Mutating a minibinder against a nucleoside phosphorylase

The target is pyrimidine/purine nucleoside phosphorylase from Nitrosomonadales.

Target sequence: MSDRIDNVSVGKKANVFFDGKCVSHSVFFPDGSRKTVGVVLPHSKLTFNVGTPELMEISGGTCQVRIAGESGFKTYAEGSSFSVAANGSFDIHTDADAVHYVCSFG

Starting binder, 79 residues: QLLNFDELVDRLVELAERYARAGMSEAEIRARLRREGPQYADYFEQIMKHPELRRAFRQGDYDRLKRLIKARPALFDLH

The two are predicted to dock like this:
Amino acid sequence: MSDRIDNVSVGKKANVFFDGKCVSHSVFFPDGSRKTVGVVLPHSKLTFNVGTPELMEISGGTCQVRIAGESGFKTYAEGSSFSVAANGSFDIHTDADAVHYVCSFG
Amino acid sequence: QLLNFDELVDRLVELAERYARAGMSEAEIRARLRREGPQYADYFEQIMKHPELRRAFRQGDYDRLKRLIKARPALFDLH
């Protein structure tokens, strides 16, 4: 229901980054657009450098995020989101809980 | 200090070029890039997965490699 994405195909091969600290699957909509549904494992400190604009929606857990150009880290919990501009970057830190997300591109 | 995507691409290709000119194998280059920063090894893997990018790297056409990457930034959305 509200915790699901409907009417998509799913890439069978997972995207595995940072030696397994970030894992996601791509989902594809009928209009050809793509999102990823993924997890950042507990106790992770990762940096993402993004080429296209992104919306990161937190669907579980709580993380700390520092977006390039902003003054520092902010807390993002389940139900919150943040945007990253094209040619941008962000740091994401997780504590004891895994953080679940949906990433939209474009 | 966070690099933007264009700066990351320039740094990644510069490092990969340096290591290639030093005679390192592609496996060795990936290992050295991981030590420089965790994302560099993952980004190098994206280069090697795509025939056009891989070819530019192996031919030593590093300016073309940078242009091709910057024209297709979505290939490097690693999350």

Every structure and outcome here is predicted, and none comes from measurement.

Q: Is predicted binding gained or reduced with F5T, relative to the starting binder, our reference?

A: Sharply reduced. The binder's F5, in helix 1, rests against target V50, G51 and N87, and its backbone hydrogen-bonds to N87. With threonine, no reliable binding pose emerges, suggesting that this design depends on the ring's broad surface.

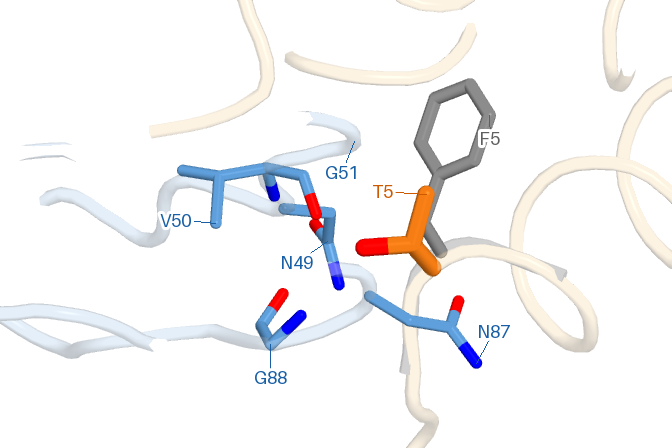
F5T overlaid on the reference pose, with the old side chain gray, the new one orange and target N49, V50, G51, N87 and G88 blue. Only one of the repeated predictions is pictured each time, with dashes for its possible hydrogen bonds; the description keeps to bonds found in a majority of the models.

Q: Does Q46R bring stronger predicted binding than the reference?

A: No, it weakens greatly. Q46, in the binder's helix 3, has no consistent target contact, yet arginine leaves the docking uncertain. Added length or charge may interfere, but the contacts offer no explanation.

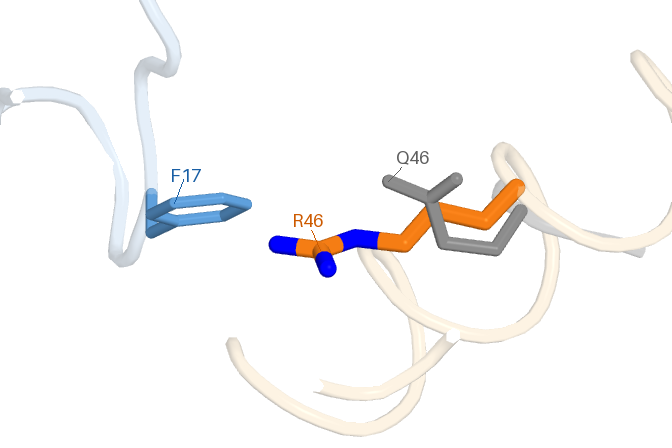
Q46R overlaid on the reference pose, with target F17.

Q: What is the net effect of L3F on modelled binding?

A: A large loss. L3, in the binder's N-terminal loop, hydrogen-bonds through its backbone to target N49 and S89. The mutant finds no convincing pose, perhaps because a rigid ring keeps that backbone from settling against the target's strands.

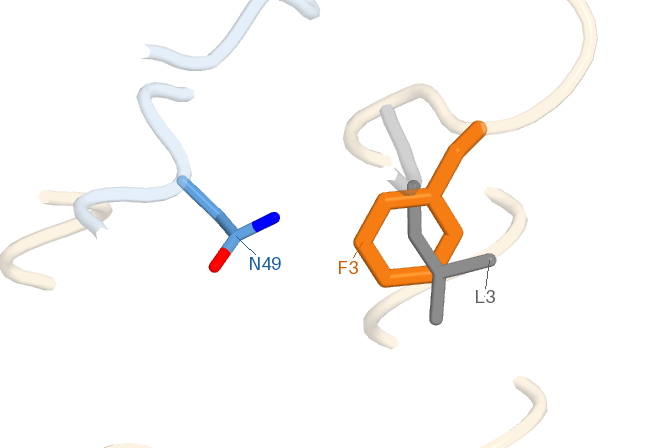
L3F overlaid on the reference pose, with target N49.

Q: Would D42R be a stronger or weaker candidate for binding?

A: Much weaker, the prediction says. The binder's D42, in helix 3, lies against target F17 and hydrogen-bonds to the backbone of F18. Arginine cannot accept a hydrogen bond as aspartate does, which may be why the mutant has no dependable pose.

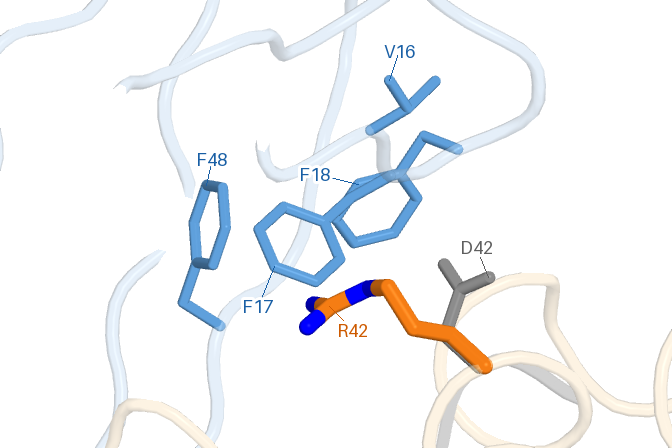
D42R overlaid on the reference pose, with target V16, F17, F18 and F48.

Q: Plainly, is D42F expected to help or harm binding?

A: It harms it, though less than arginine does. A ring might seem a natural partner for target F17 and F18, but the pose is again uncertain. Hydrophobic surface apparently cannot replace aspartate's bond to the target backbone.

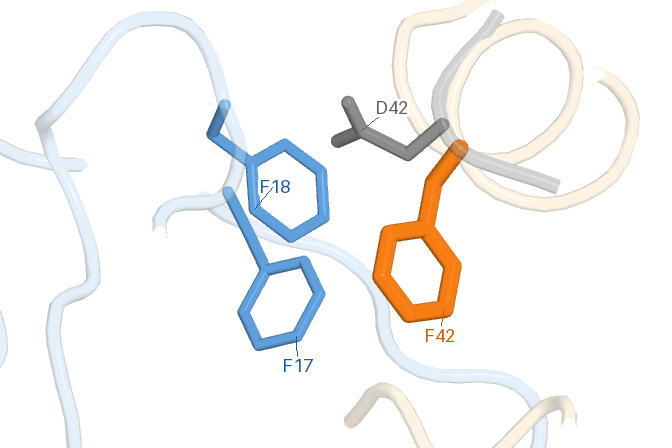
D42F overlaid on the reference pose, with target F17 and F18.

Q: Is N4T predicted to improve on the reference?

A: Yes, it is an improvement. Both residues touch target N87 from the binder's N-terminal loop, and the gains lie elsewhere: binder L2 meets target F90, while the backbones of binder D77 and L78 bond to target R34 and N15, respectively. Branched threonine favors an extended backbone and may help seat the loop. N4T becomes the reference.

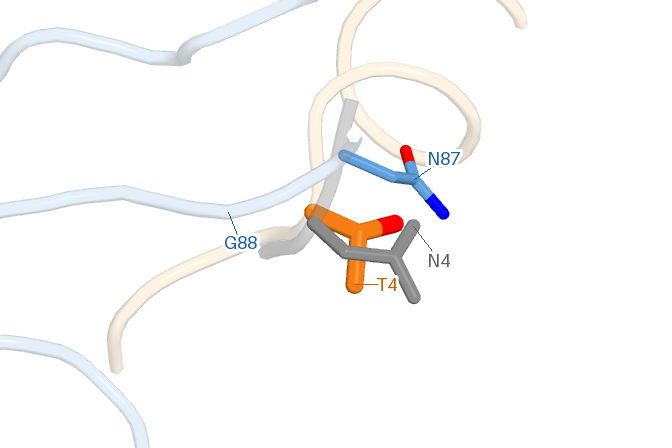
N4T, with target N87 and G88.

Q: Does predicted binding rise or fall with R34E?

A: It falls steeply. The binder's R34, in helix 2, forms a salt bridge with target D19. Glutamate would turn that attraction into repulsion, a likely reason the mutant cannot be placed with confidence.

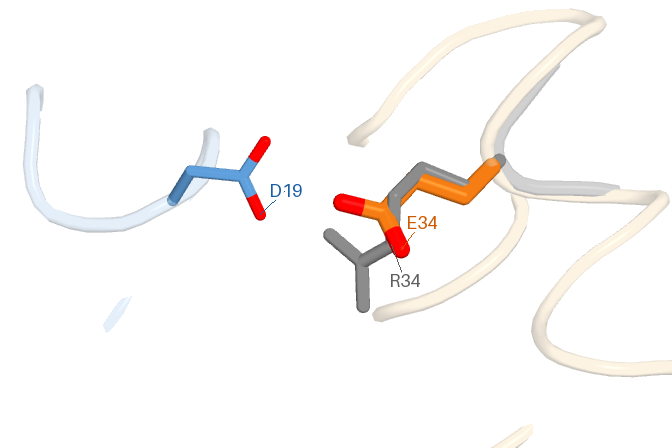
R34E overlaid on the reference pose, with target D19.

Q: Does P73T strengthen modelled binding?

A: No, it weakens it. P73, in the binder's C-terminal loop, sits against target G51, whereas threonine only grazes target R34. Binder D77 trades its hydrogen bonds to target R34 and T52 for a salt bridge with that arginine. Binder H79 picks up target C103, but binder L78 lets go of N15. Proline's rigidity probably helps position this tail.

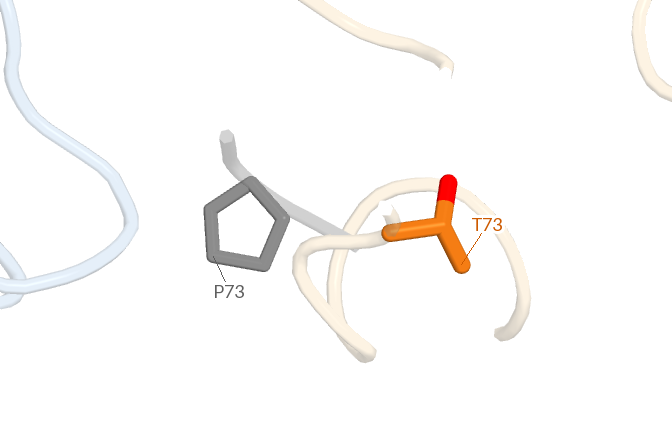
P73T with the old binder overlaid on the new pose, and no target residue near enough to draw.

Q: What net effect is Q39K expected to have on binding?

A: A heavy loss. Q39, in the binder's helix 3, leans on target F18, and lysine leaves the complex without a trustworthy pose. A positive charge may be unwelcome beside that hydrophobic ring.

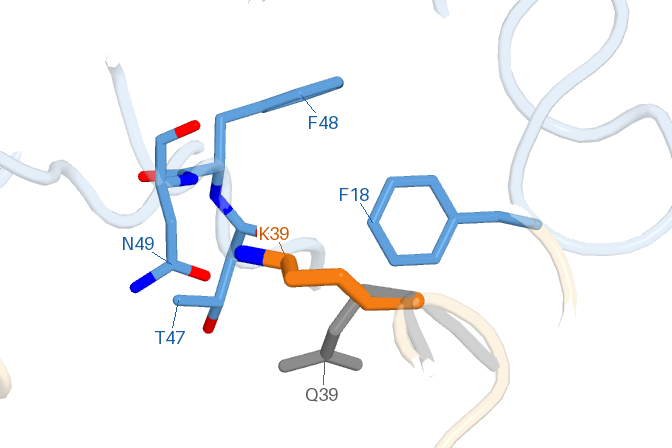
Q39K overlaid on the reference pose, with target F18, T47, F48 and N49.

Q: Is D42V a stronger or weaker candidate in the predictions?

A: Far weaker, with no settled pose. Valine is compact, so excess length is unlikely to be the whole problem at binder position 42. Like arginine and phenylalanine, it lacks the acceptor that presumably secures aspartate to the backbone of target F18.

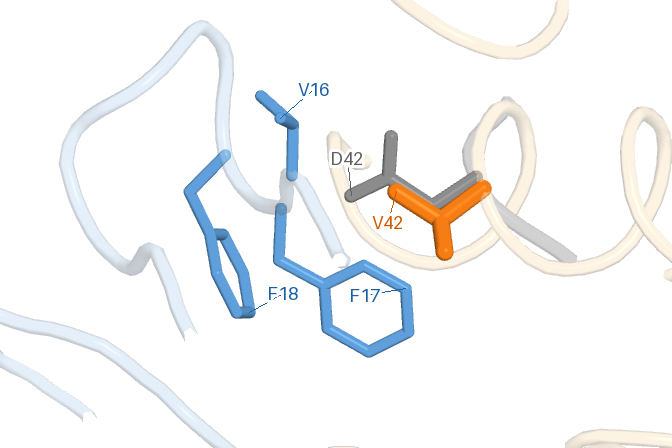
D42V overlaid on the reference pose, with target V16, F17 and F18.

Q: Does P38Y help or harm computed binding?

A: It helps a great deal. P38, in the binder's helix 3, touches only target F18, while tyrosine covers F18, D19, K21 and L46. Binder R34 also nestles against target D19, although binder Q39 leaves F18 and binder L78 loses backbone bonds to target N15 and S24. Fuller coverage of the target's loop may be responsible, as may freeing the helix from proline. The reference is now N4T/P38Y.

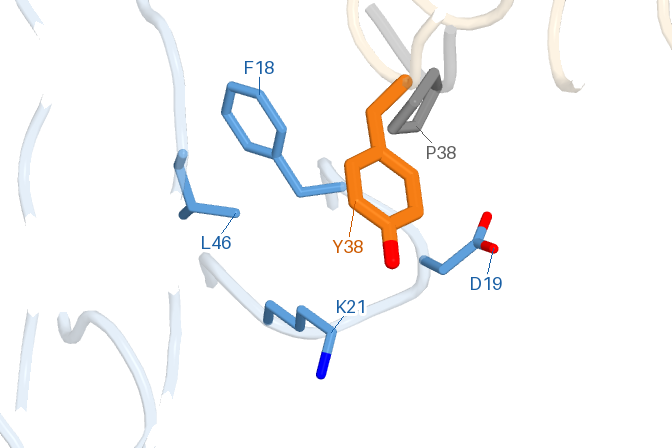
P38Y, with target F18, D19, K21 and L46.

Q: On this background, is F5T predicted to be an improvement?

A: Yes, this time it is. Threonine gives up phenylalanine's packing on target V50 and G51, but hydrogen-bonds to target N49 and the backbones of V50 and G88, while staying bonded to N87. Binder T4 and D6 add bonds to target N49 and N87, respectively, and binder D42 packs against F18, though binder H79 loses target E54.

The same mutation was very costly in the starting binder. Perhaps threonine's polar network forms only once N4T, P38Y or both have steadied the complex. N4T/F5T/P38Y becomes the reference.

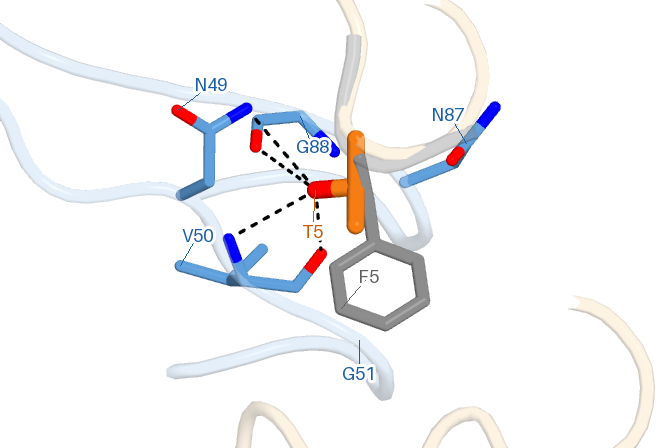
F5T, with target N49, V50, G51, N87 and G88.

Q: Is predicted binding gained or reduced with T4Y?

A: Neither; it is about unchanged. Tyrosine still touches target N87 and reaches A68, and binder Q39, F76 and H79 gain contacts. However, binder position 4 loses its backbone bond to target N49, and binder D6 loses a bond to N87. The changes seem to cancel, and the reference keeps T4.

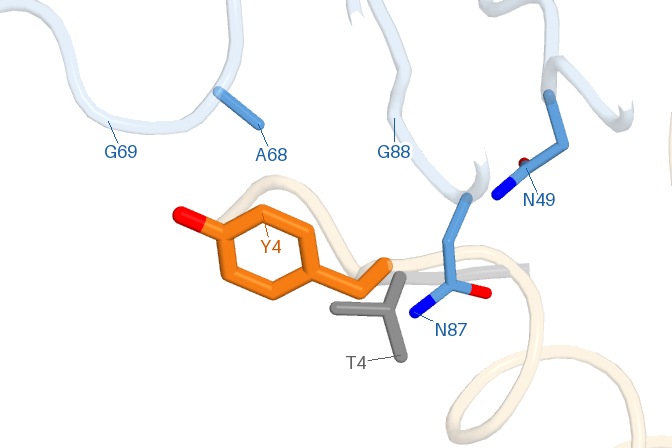
T4Y, with target N49, A68, G69, N87 and G88.

Q: Does D77Y bring stronger expected binding than the reference?

A: No, binding weakens. D77, in the binder's tail, sits close to the like charge of target E54, but hydrogen-bonds to target T52 and, through its own backbone, to target R34. Tyrosine packs against target R34 and F105 without those bonds. Binder H79 regains its bond to E54, yet the lost network appears to be worth more than the charge relief.

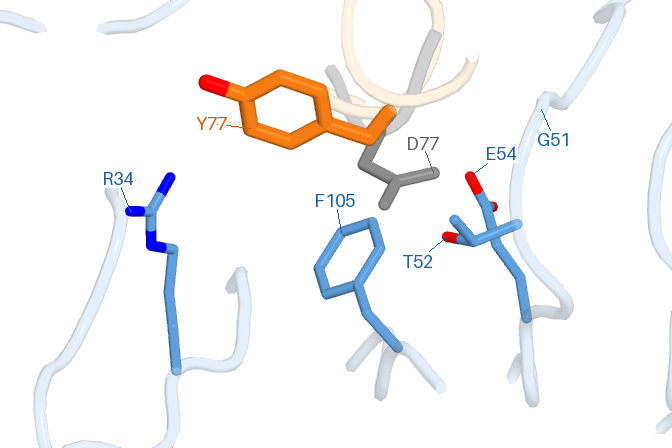
D77Y, with target R34, G51, T52, E54 and F105.

Q: What is the net effect of Y43M on predicted binding?

A: A net loss. Y43, in the binder's helix 3, rests on target N49 and hydrogen-bonds to its backbone. Methionine makes no lasting contact, and binder D42 stops packing against target F18. The ring and its hydroxyl may both matter, since this mutation removes them together.

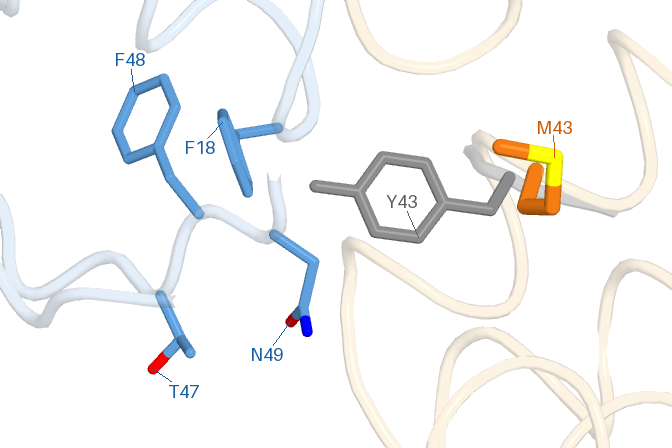
Y43M overlaid on nearby target residues F18, T47, F48 and N49.

Q: Would Y38I make a stronger or weaker candidate?

A: Neither; it is predicted to be about equivalent. Isoleucine keeps target F18 and D19 but misses K21 and L46, and binder D42 loses its packing on F18. Tyrosine's extra reach therefore looks dispensable, which suggests its advantage over proline comes from covering F18 and D19 or from a more regular helix. The reference keeps Y38.

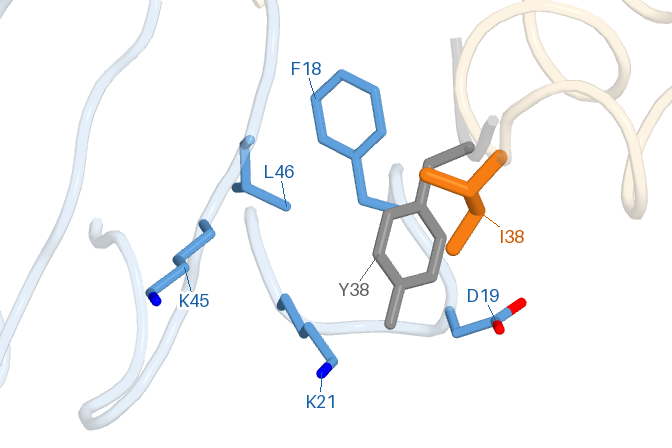
Y38I, with target F18, D19, K21, K45 and L46.

The best design overall is N4T/F5T/P38Y, with a confidently modelled interface and far better predicted binding than the starting binder.

Final sequence: QLLTTDELVDRLVELAERYARAGMSEAEIRARLRREGYQYADYFEQIMKHPELRRAFRQGDYDRLKRLIKARPALFDLH

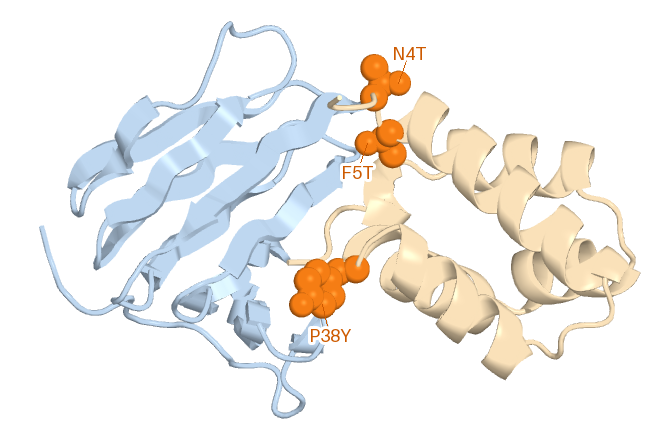
The final complex, with the target pale blue, the binder pale orange and the side chains that differ from the start as orange spheres.

So what does this target want? Along its strands at N49 and N87 to S89, the predictions favor a binder N-terminus rich in hydrogen bonds. That means leucine over phenylalanine at position 3, threonine or tyrosine at 4, and threonine at 5, though only with the supporting mutations in place.

Around target F17 to D19, they favor tyrosine or isoleucine at binder position 38, aspartate at 42 to bond with the backbone, and arginine at 34 to pair with D19. Binder Y43 ties the same helix to target N49, while P73 and D77 hold the tail against the target's G51 and T52.

The predictions argue against adding positive charge at binder positions 39, 42 or 46, placing an acid at 34, or removing the proline at 73. They also disfavor trading the hydrogen-bonding side chains at 42, 43 and 77 for hydrophobic bulk.